# Design review: a nanobody against a helix-turn-helix regulator

The target was a helix-turn-helix transcriptional regulator from Gammaproteobacteria.

Target sequence: MATLTTNIRFIRLPEVIRTSGLSRSQIYRLCASGHFPQSVKLGEATAAWVEAEIQQWCAAQVAARNEQEAA

Starting nanobody, numbered sequentially along the chain: EVQVVESGGGLVQPGGSLRLSCAASGFSDSFSNYAVGWYRQAPGNQHERVAIIFFSFVTDYPDSVKGRFTISRDNAKNTGYLQMNSLKSEDTAVYYCAALLSLESGKAYWGQGTQVTVSS

In silico complex, binder last:
């Protein structure tokens, strides 16, 4: 049913860290609890993330904070 | 520019259900590229995200609503939905829809909110 309309870009853990500001351990803990976008296995033991999901997750975090500040 | 409008709020008894809609318009690109988030705020509380659906249809919920709330989207209608089941008095809040693209865009596009009241 759903159709992806964007170009999918994969990013690796170093870029996820740079984008989110989270540490490696925080990223894996949040993934394990289901509160961060899950990685995609790219064959062997290679993990990557969908860039747009990371960006949207980050935007969602900032959105909650910005509403609290906008008073 | 992007605008979102919530609807579907109202008064409901504990254990009841309600379906919220988030109608979006004004995209220079496509609604399908955006995440849709639902947030709520009760008097005296901070905003809480209660659901998000990514452009990829992946979803996430906090433990407080997991299993009771279901977010979905219909990209053909530029609309997001929040199905709320097994409602409790603590779910009483103003519910806001947000369209979210990226940190680089720098903006969330918020609706005006719709009141949900759970009371006997």
């Amino acid at each position: 049913m759903a159709t992806l309309t964007t170009n999918i870009r994969f990013i690796r853990l170093p870029e996820v860290i740079r984008t989110s500001g989270l540490s490696r351990s925080q990223i894996y803990r949040l993934c394990a609890s289901g509160h961060f976008p899950q990685s995609v296995k790219l064959g062997e033991a290679t993990a990557a993330w969908v860039e747009a999901e990371i960006q949207q997750w980050c935007a969602a975090q900032v959105a909650a904070r910005n509403e609290q500040e906008a008073a | 520019e992007v605008q979102v409008v919530e609807s579907g709020g109202g008064l409901v008894q504990p254990g009841g259900s309600l379906r919220l809609s988030c109608a979006a318009s004004g995209f220079s690109d496509s609604f399908s590229n955006y995440a849709v988030g639902w947030y709520r705020q009760a008097p005296g509380n901070q905003h809480e995200r209660v659901a998000i659906i990514f452009f990829s249809f992946v979803t996430d919920y906090p433990d407080s609503v997991k299993g009771r709330f279901t977010i979905s989207r219909d990209n053909a209608k530029n609309t997001g939905y929040l199905q709320m089941n097994s409602l409790k008095s603590e779910d009483t809040a103003v519910y806001y829809c947000a369209a979210l693209l990226s940190l680089e865009s720098g903006k969330a596009y918020w609706g005006q909110g719709t009141q949900v009241t759970v009371s006997s």

All structures and changes in binding came from a predictive model and its scoring of the interface, not from experiments.

## Trial 1: F57W/L103K

With F57W/L103K, predicted affinity fell relative to the starting design. Binder Phe57 in CDR2 had rested on target Ala2. Binder Leu103 in CDR3 had lain against target Cys58 and Val62, with its backbone hydrogen-bonded to target Gln55. A charged lysine may have suited that nonpolar patch poorly, but the variant could not be placed reliably, and the bulkier tryptophan could also have been responsible.

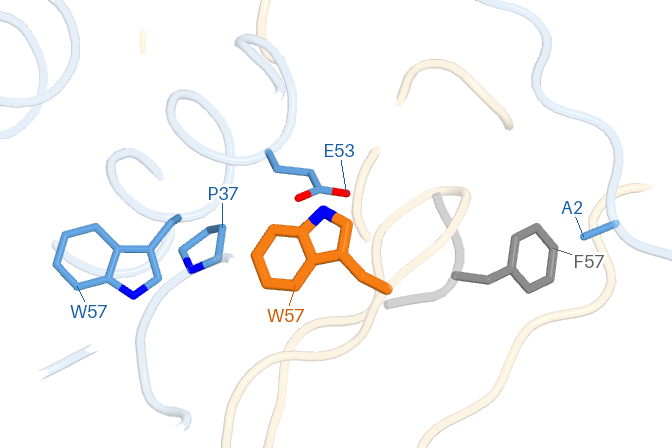
Binder F57W overlaid on the earlier pose, with the old side chain gray, the new one orange, and target Ala2, Pro37, Glu53 and Trp57 blue. Dashes in these pictures mark polar contacts in a single prediction; the description keeps to bonds found in a majority of the models.

## Trial 2: S32T/L103D

Predicted binding was weaker for S32T/L103D than for the start. Binder Ser32 in CDR1 had only grazed target Thr5, whereas aspartate at binder position 103 removed a hydrophobic partner of target Cys58 and Val62. No dependable pose emerged, so the loss could not be assigned to either mutation.

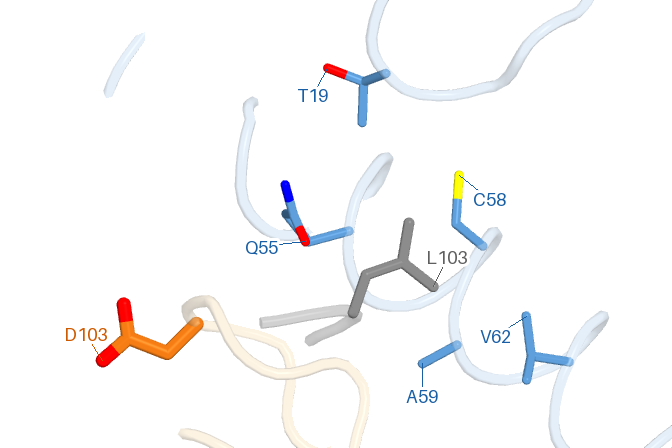
Binder L103D on the earlier pose, near target Gln55, Cys58 and Val62.

## Trial 3: N33G/L103E

N33G/L103E was inferior to the start by the score. Binder Asn33 had hydrogen-bonded to target Thr5 through its side chain and to target Gln56 through its backbone. Glycine cannot make the first bond, and glutamate put a charge where leucine had made nonpolar contacts. Either could have mattered, though the new geometry was uncertain.

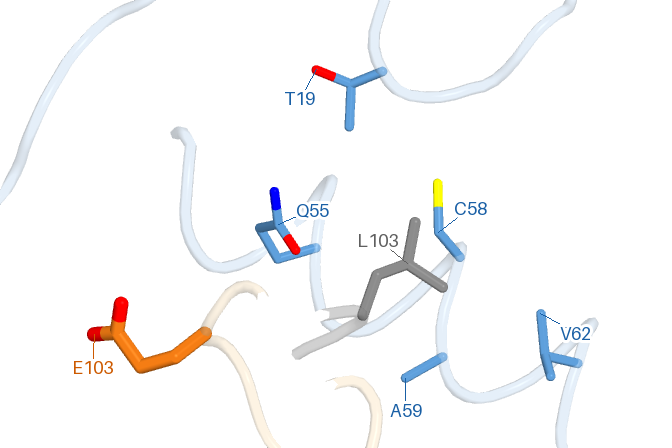
Binder L103E on the earlier pose, beside target Gln55, Cys58, Ala59 and Val62.

## Trial 4: S32Q/S102Q

Computed binding went down with S32Q/S102Q. Binder Ser102 had sat against target Gln55, and binder Ser32 just within reach of target Thr5. Glutamine is also polar but is considerably longer, so crowding was a possible cause. There was no trustworthy pose to check this against.

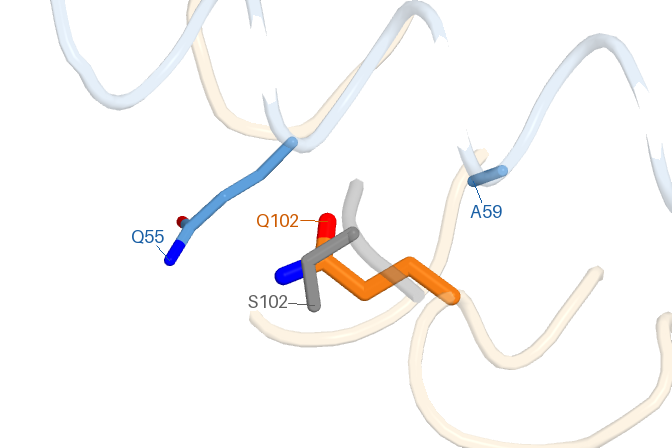
Binder S102Q with target Gln55 and Ala59.

## Trial 5: Y34S/A35S

Y34S/A35S was predicted to destabilize the complex. Binder Ala35 had fitted against target Gln56, which binder Tyr34 only brushed. The variant's placement was unclear. Losing the aromatic ring may have loosened CDR1, or the added hydroxyl at position 35 may have lacked a partner.

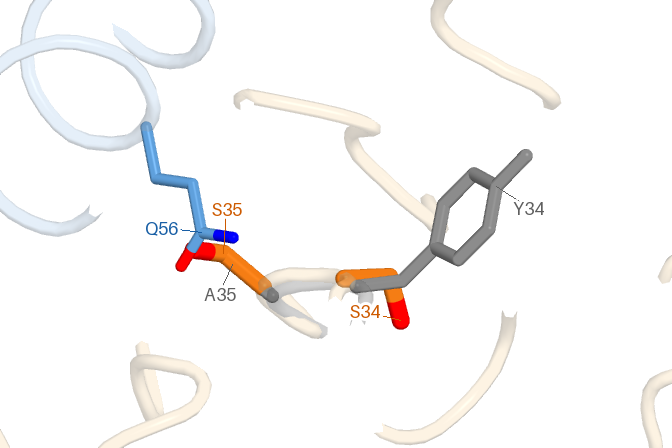
Binder Y34S/A35S superimposed on the earlier pose, next to target Gln56.

## Trial 6: D60Q/L100R

D60Q/L100R lowered predicted affinity. Binder Asp60 had formed a hydrogen bond with target His35, and binder Leu100 had covered target Ala59 and Ala60. Those helical alanines offer small nonpolar side chains and nothing to balance an arginine's charge. That mismatch was only an inference, since two residues changed and the model found no convincing arrangement.

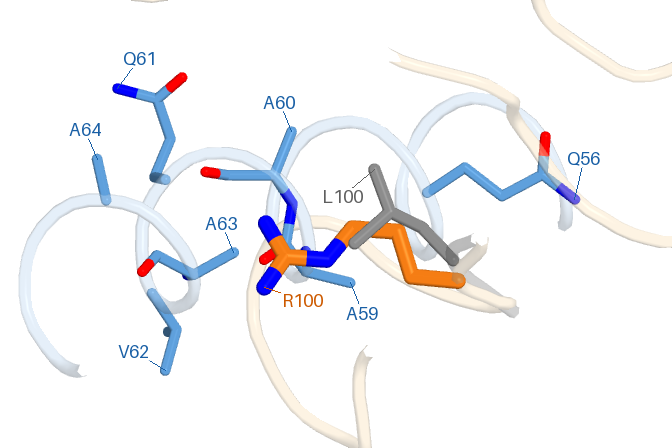
Binder L100R on the earlier pose, along target Gln56, Ala59, Ala60 and Ala63.

## Trial 7: A35V/D60E

For A35V/D60E, predicted binding was weaker than for the start. Both mutations kept the chemistry and added size, one where binder Ala35 had met target Gln56 and the other where binder Asp60 had bonded to target His35. Valine may have been too bulky, or glutamate too long to keep the bond, but the new contacts could not be established.

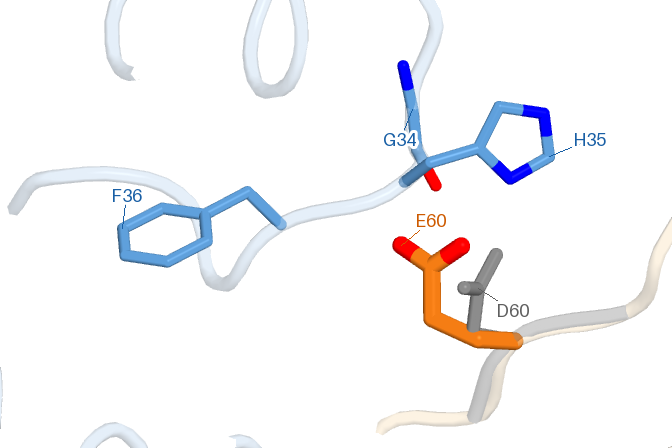
Binder D60E on the earlier pose, beside target Gly34, His35 and Phe36.

## Trial 8: S32L/F57I

The S32L/F57I variant scored as inferior to the start. Binder Ser32 and Phe57 had made only limited contact, with target Thr5 and Ala2 respectively, yet the variant had no reliable binding mode. The contacts did not explain this result.

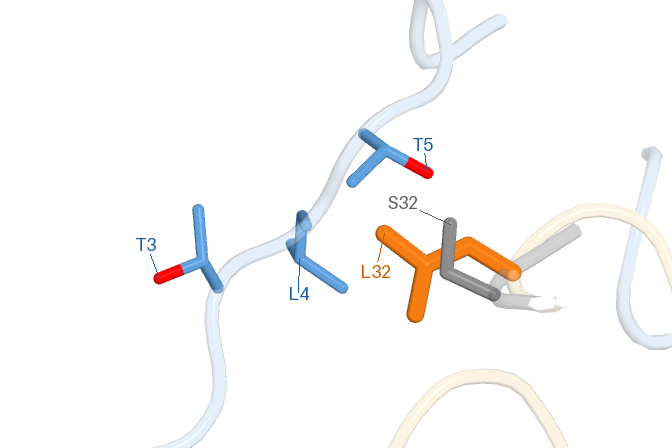
Binder S32L overlaid on the earlier pose, with target Thr3, Leu4 and Thr5.

## Trial 9: S32V/F54H

Predicted affinity fell with S32V/F54H. Binder Ser32 had been marginal, but binder Phe54 had nestled against target Glu53, Gln56 and Trp57. Histidine is smaller and more polar, and may have been a poorer neighbor for that tryptophan. The pose was uncertain, and an effect of the valine could not be excluded.

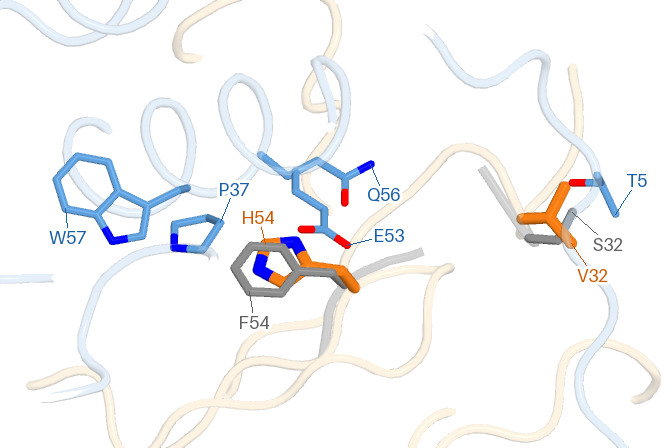
Binder S32V/F54H on the earlier pose, among target Thr5, Pro37, Glu53, Gln56 and Trp57.

## Trial 10: L101S/S102Y

L101S/S102Y sent computed binding down, leaving the start as the running best. Binder Leu101 had skimmed target Gln55 and Gln56, while binder Ser102 had rested on the first of these. A tyrosine ring may have been too large so near the target helix, although no credible pose was available to show a clash.

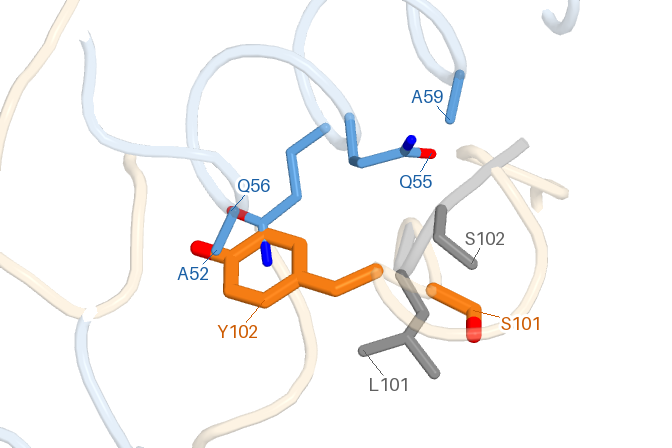
Binder L101S/S102Y on the earlier pose, with target Ala52, Gln55, Gln56 and Ala59.

## Trial 11: N33D/L101G

With N33D/L101G, predicted affinity rose, and both mutations entered the running best. Binder Asp33 kept the asparagine's hydrogen bonds to target Thr5 and Gln56. It also settled against target Thr5 and Thr6 and bonded to the side chain and backbone of the latter. A carboxylate is well suited to accepting bonds from hydroxyls and backbone amides.

Binder Gly101 made little contact itself, but nearby the backbones of binder Leu103 and Glu104 gained hydrogen bonds to target Gln55. Glycine's flexibility may have let CDR3 adjust to the helix. Binder Phe55, Leu100 and Leu103 lost contact with target Leu4, Ala59 and Val62, respectively. Neither mutation was tested alone, so the gain belonged to the pair.

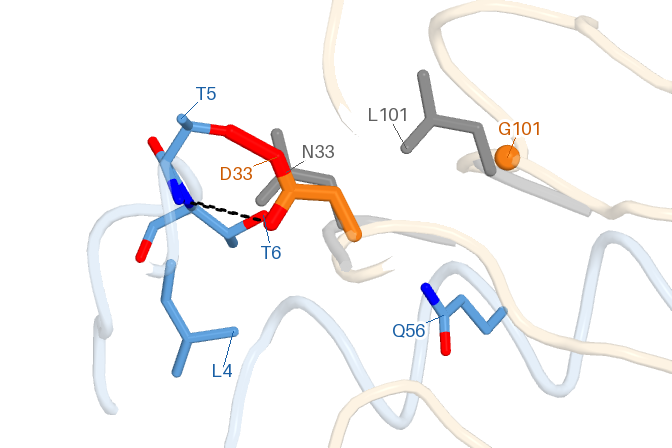
Binder N33D/L101G with target Leu4, Thr5, Thr6 and Gln56.

## Trial 12: D60L/L103D

D60L/L103D was predicted to stabilize the complex and became the running best. Binder Leu60 gave up the aspartate's hydrogen bond to target His35 and lay against both His35 and Phe36, whose rings suit a nonpolar neighbor. Binder Phe54 gained contact with target Pro37 and Glu53, and binder Lys66 bonded to the backbone of target Ser33.

Binder Asp103, by contrast, lost the leucine's contact with target Cys58 and its backbone bonds to target Gln55. Binder Ser102 and Glu104 also lost their hold on that glutamine. The gains around CDR2 probably outweighed a cost in CDR3. L103D had also appeared in trial 2, so the same mutation could accompany opposite outcomes in different settings.

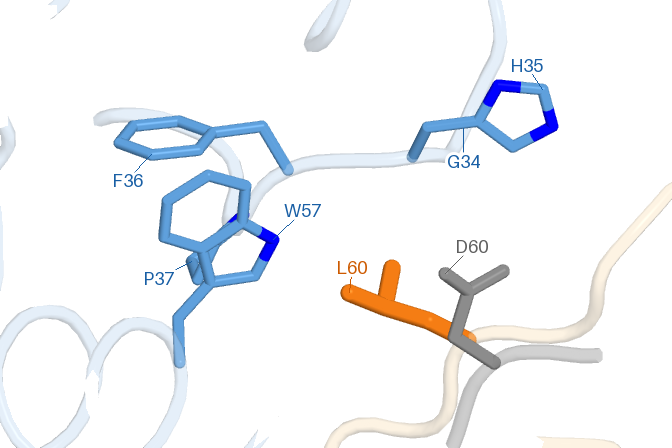
Binder D60L beside target His35, Phe36, Pro37 and Trp57.

## Trial 13: V58F/L60E

Predicted binding was far weaker with V58F/L60E, and the running best was kept. Binder Val58 had hardly reached target Glu53, whereas Phe58 spread over target Phe36, Pro37 and Gln38. Binder Glu60 stayed against target His35 and exchanged the leucine's packing on target Phe36 for a hydrogen bond to its backbone.

These contacts alone did not explain so large a drop. Partly burying a charge beside a new aromatic ring may have cost more than the added interactions returned.

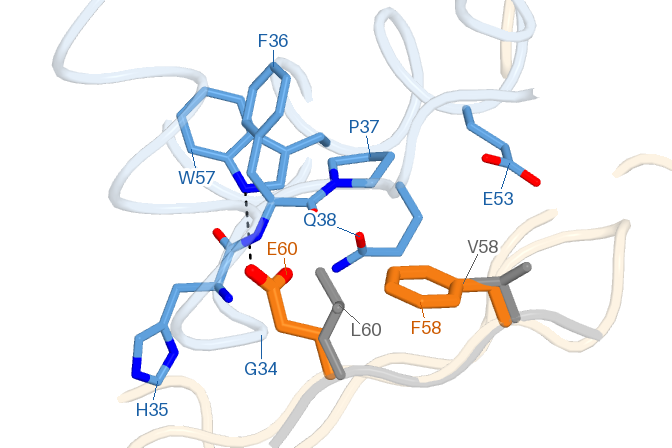
Binder V58F/L60E with target His35, Phe36, Pro37, Gln38 and Glu53.

## Trial 14: S56Y/S102Q

Computed binding went down sharply with S56Y/S102Q. In the running best, binder Ser56 hydrogen-bonded to target Glu53, and binder Ser102 sat against target Ala52 and Gln56. Tyrosine carries its hydroxyl much farther out than serine, so it may have broken the bond, and either larger residue could have crowded the helix. The model could not place this variant with confidence.

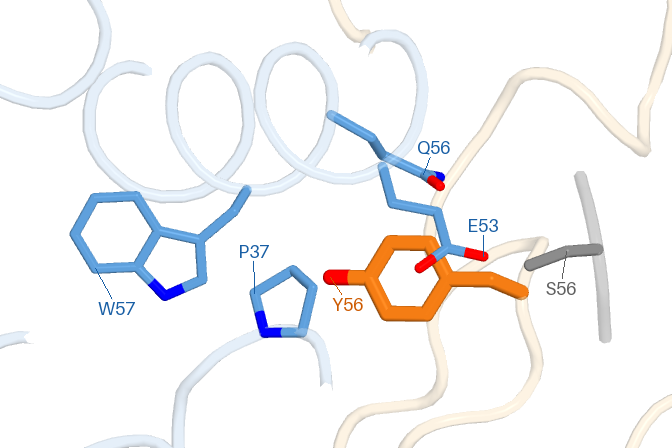
Binder S56Y near target Pro37, Glu53, Gln56 and Trp57.

## Trial 15: D103L/E104D

D103L/E104D was superior by the score and replaced the trial 12 design as the running best. The restored binder Leu103 again met target Cys58 and formed backbone hydrogen bonds with target Gln55. Binder Asp104 bonded to that glutamine through its own backbone, where Glu104 had only grazed it, and binder Ser102 regained contact with it too.

Farther away, binder Asp33 traded its bonds to target Thr6 for packing on target Leu4 and a bond to that residue's backbone, and binder Phe55 lost contact with target Thr6. Leucine plausibly reseated CDR3 on the helix, though its effect was not separated from that of the shorter acid at position 104.

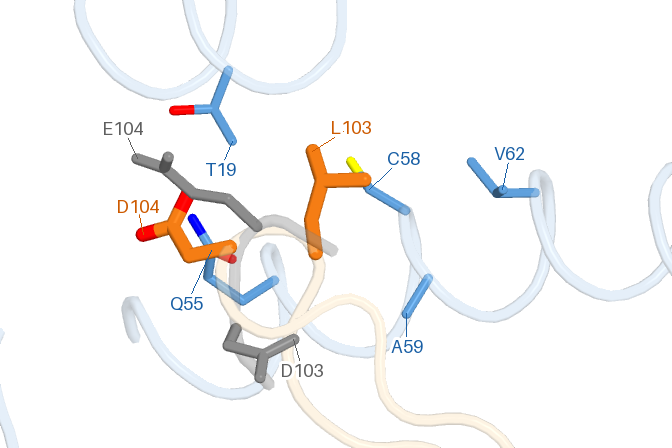
Binder D103L/E104D, with the earlier binder overlaid on the variant's pose, near target Gln55, Cys58, Ala59 and Val62.

## Trial 16: A35R/F55K

With A35R/F55K, predicted affinity fell steeply, and neither mutation was kept. Binder Phe55 had occupied a largely nonpolar site formed by target Leu4, Thr5, Ile8, Val50, Ala52 and Gln56, while binder Ala35 had rested on that same glutamine. Lysine probably filled the ring's place poorly, and arginine may not have fitted where alanine had. Without a reliable pose, both explanations remained inferences.

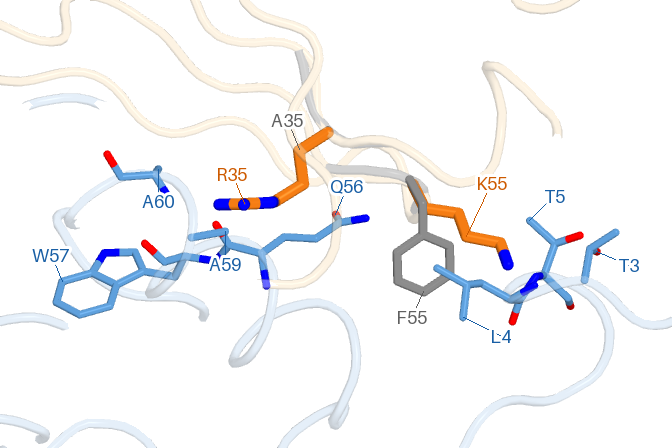
Binder A35R/F55K on the earlier pose, among target Leu4, Thr5, Gln56, Trp57 and Ala60.

## The final design

The best design overall came from trial 15. It differed from the start by N33D/D60L/L101G/E104D, its predicted binding was far stronger, and its interface was modelled with confidence.

Final sequence: EVQVVESGGGLVQPGGSLRLSCAASGFSDSFSDYAVGWYRQAPGNQHERVAIIFFSFVTLYPDSVKGRFTISRDNAKNTGYLQMNSLKSEDTAVYYCAALGSLDSGKAYWGQGTQVTVSS

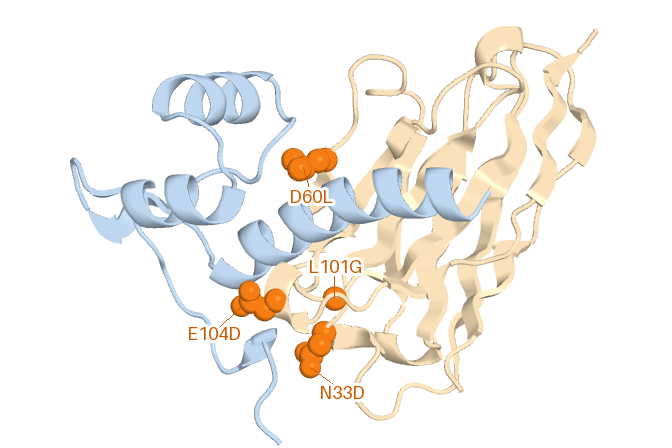
The whole final complex, with the target pale blue, the binder pale orange and the side chains that differ from the start as orange spheres.

## What this target wants from a binder

The predictions favored a binder that gripped the target helix around Gln55 and Gln56. Aromatic binder Phe54 and Phe55 made the broadest contacts, reaching target Trp57 and the nonpolar site around target Ile8 and Val50, respectively. Binder Leu100 and Leu103 supplied hydrophobic surfaces for target Ala60 and Cys58, while the CDR3 backbone bonded to target Gln55. In the best design, that loop also held a flexible Gly101 and a short, acidic Asp104.

To either side, the predictions favored a hydrogen-bond acceptor, binder Asp33, at the target's N-terminal segment, and nonpolar binder Leu60 against target His35 and Phe36. Binder framework residues Tyr39, His47, Arg49 and Trp110 extended the interface along target Ala60 to Glu67, but were never varied.

Small residues were favored at binder Ala35, Ser56 and Ser102. The predictions argued against enlarging these, replacing binder Ser32, or putting polar or charged side chains in place of the binder's Phe54, Phe55, Leu60, Leu100 or Leu103, although Asp103 was tolerated alongside Leu60. Every trial changed two residues, so each single-position preference remained an inference.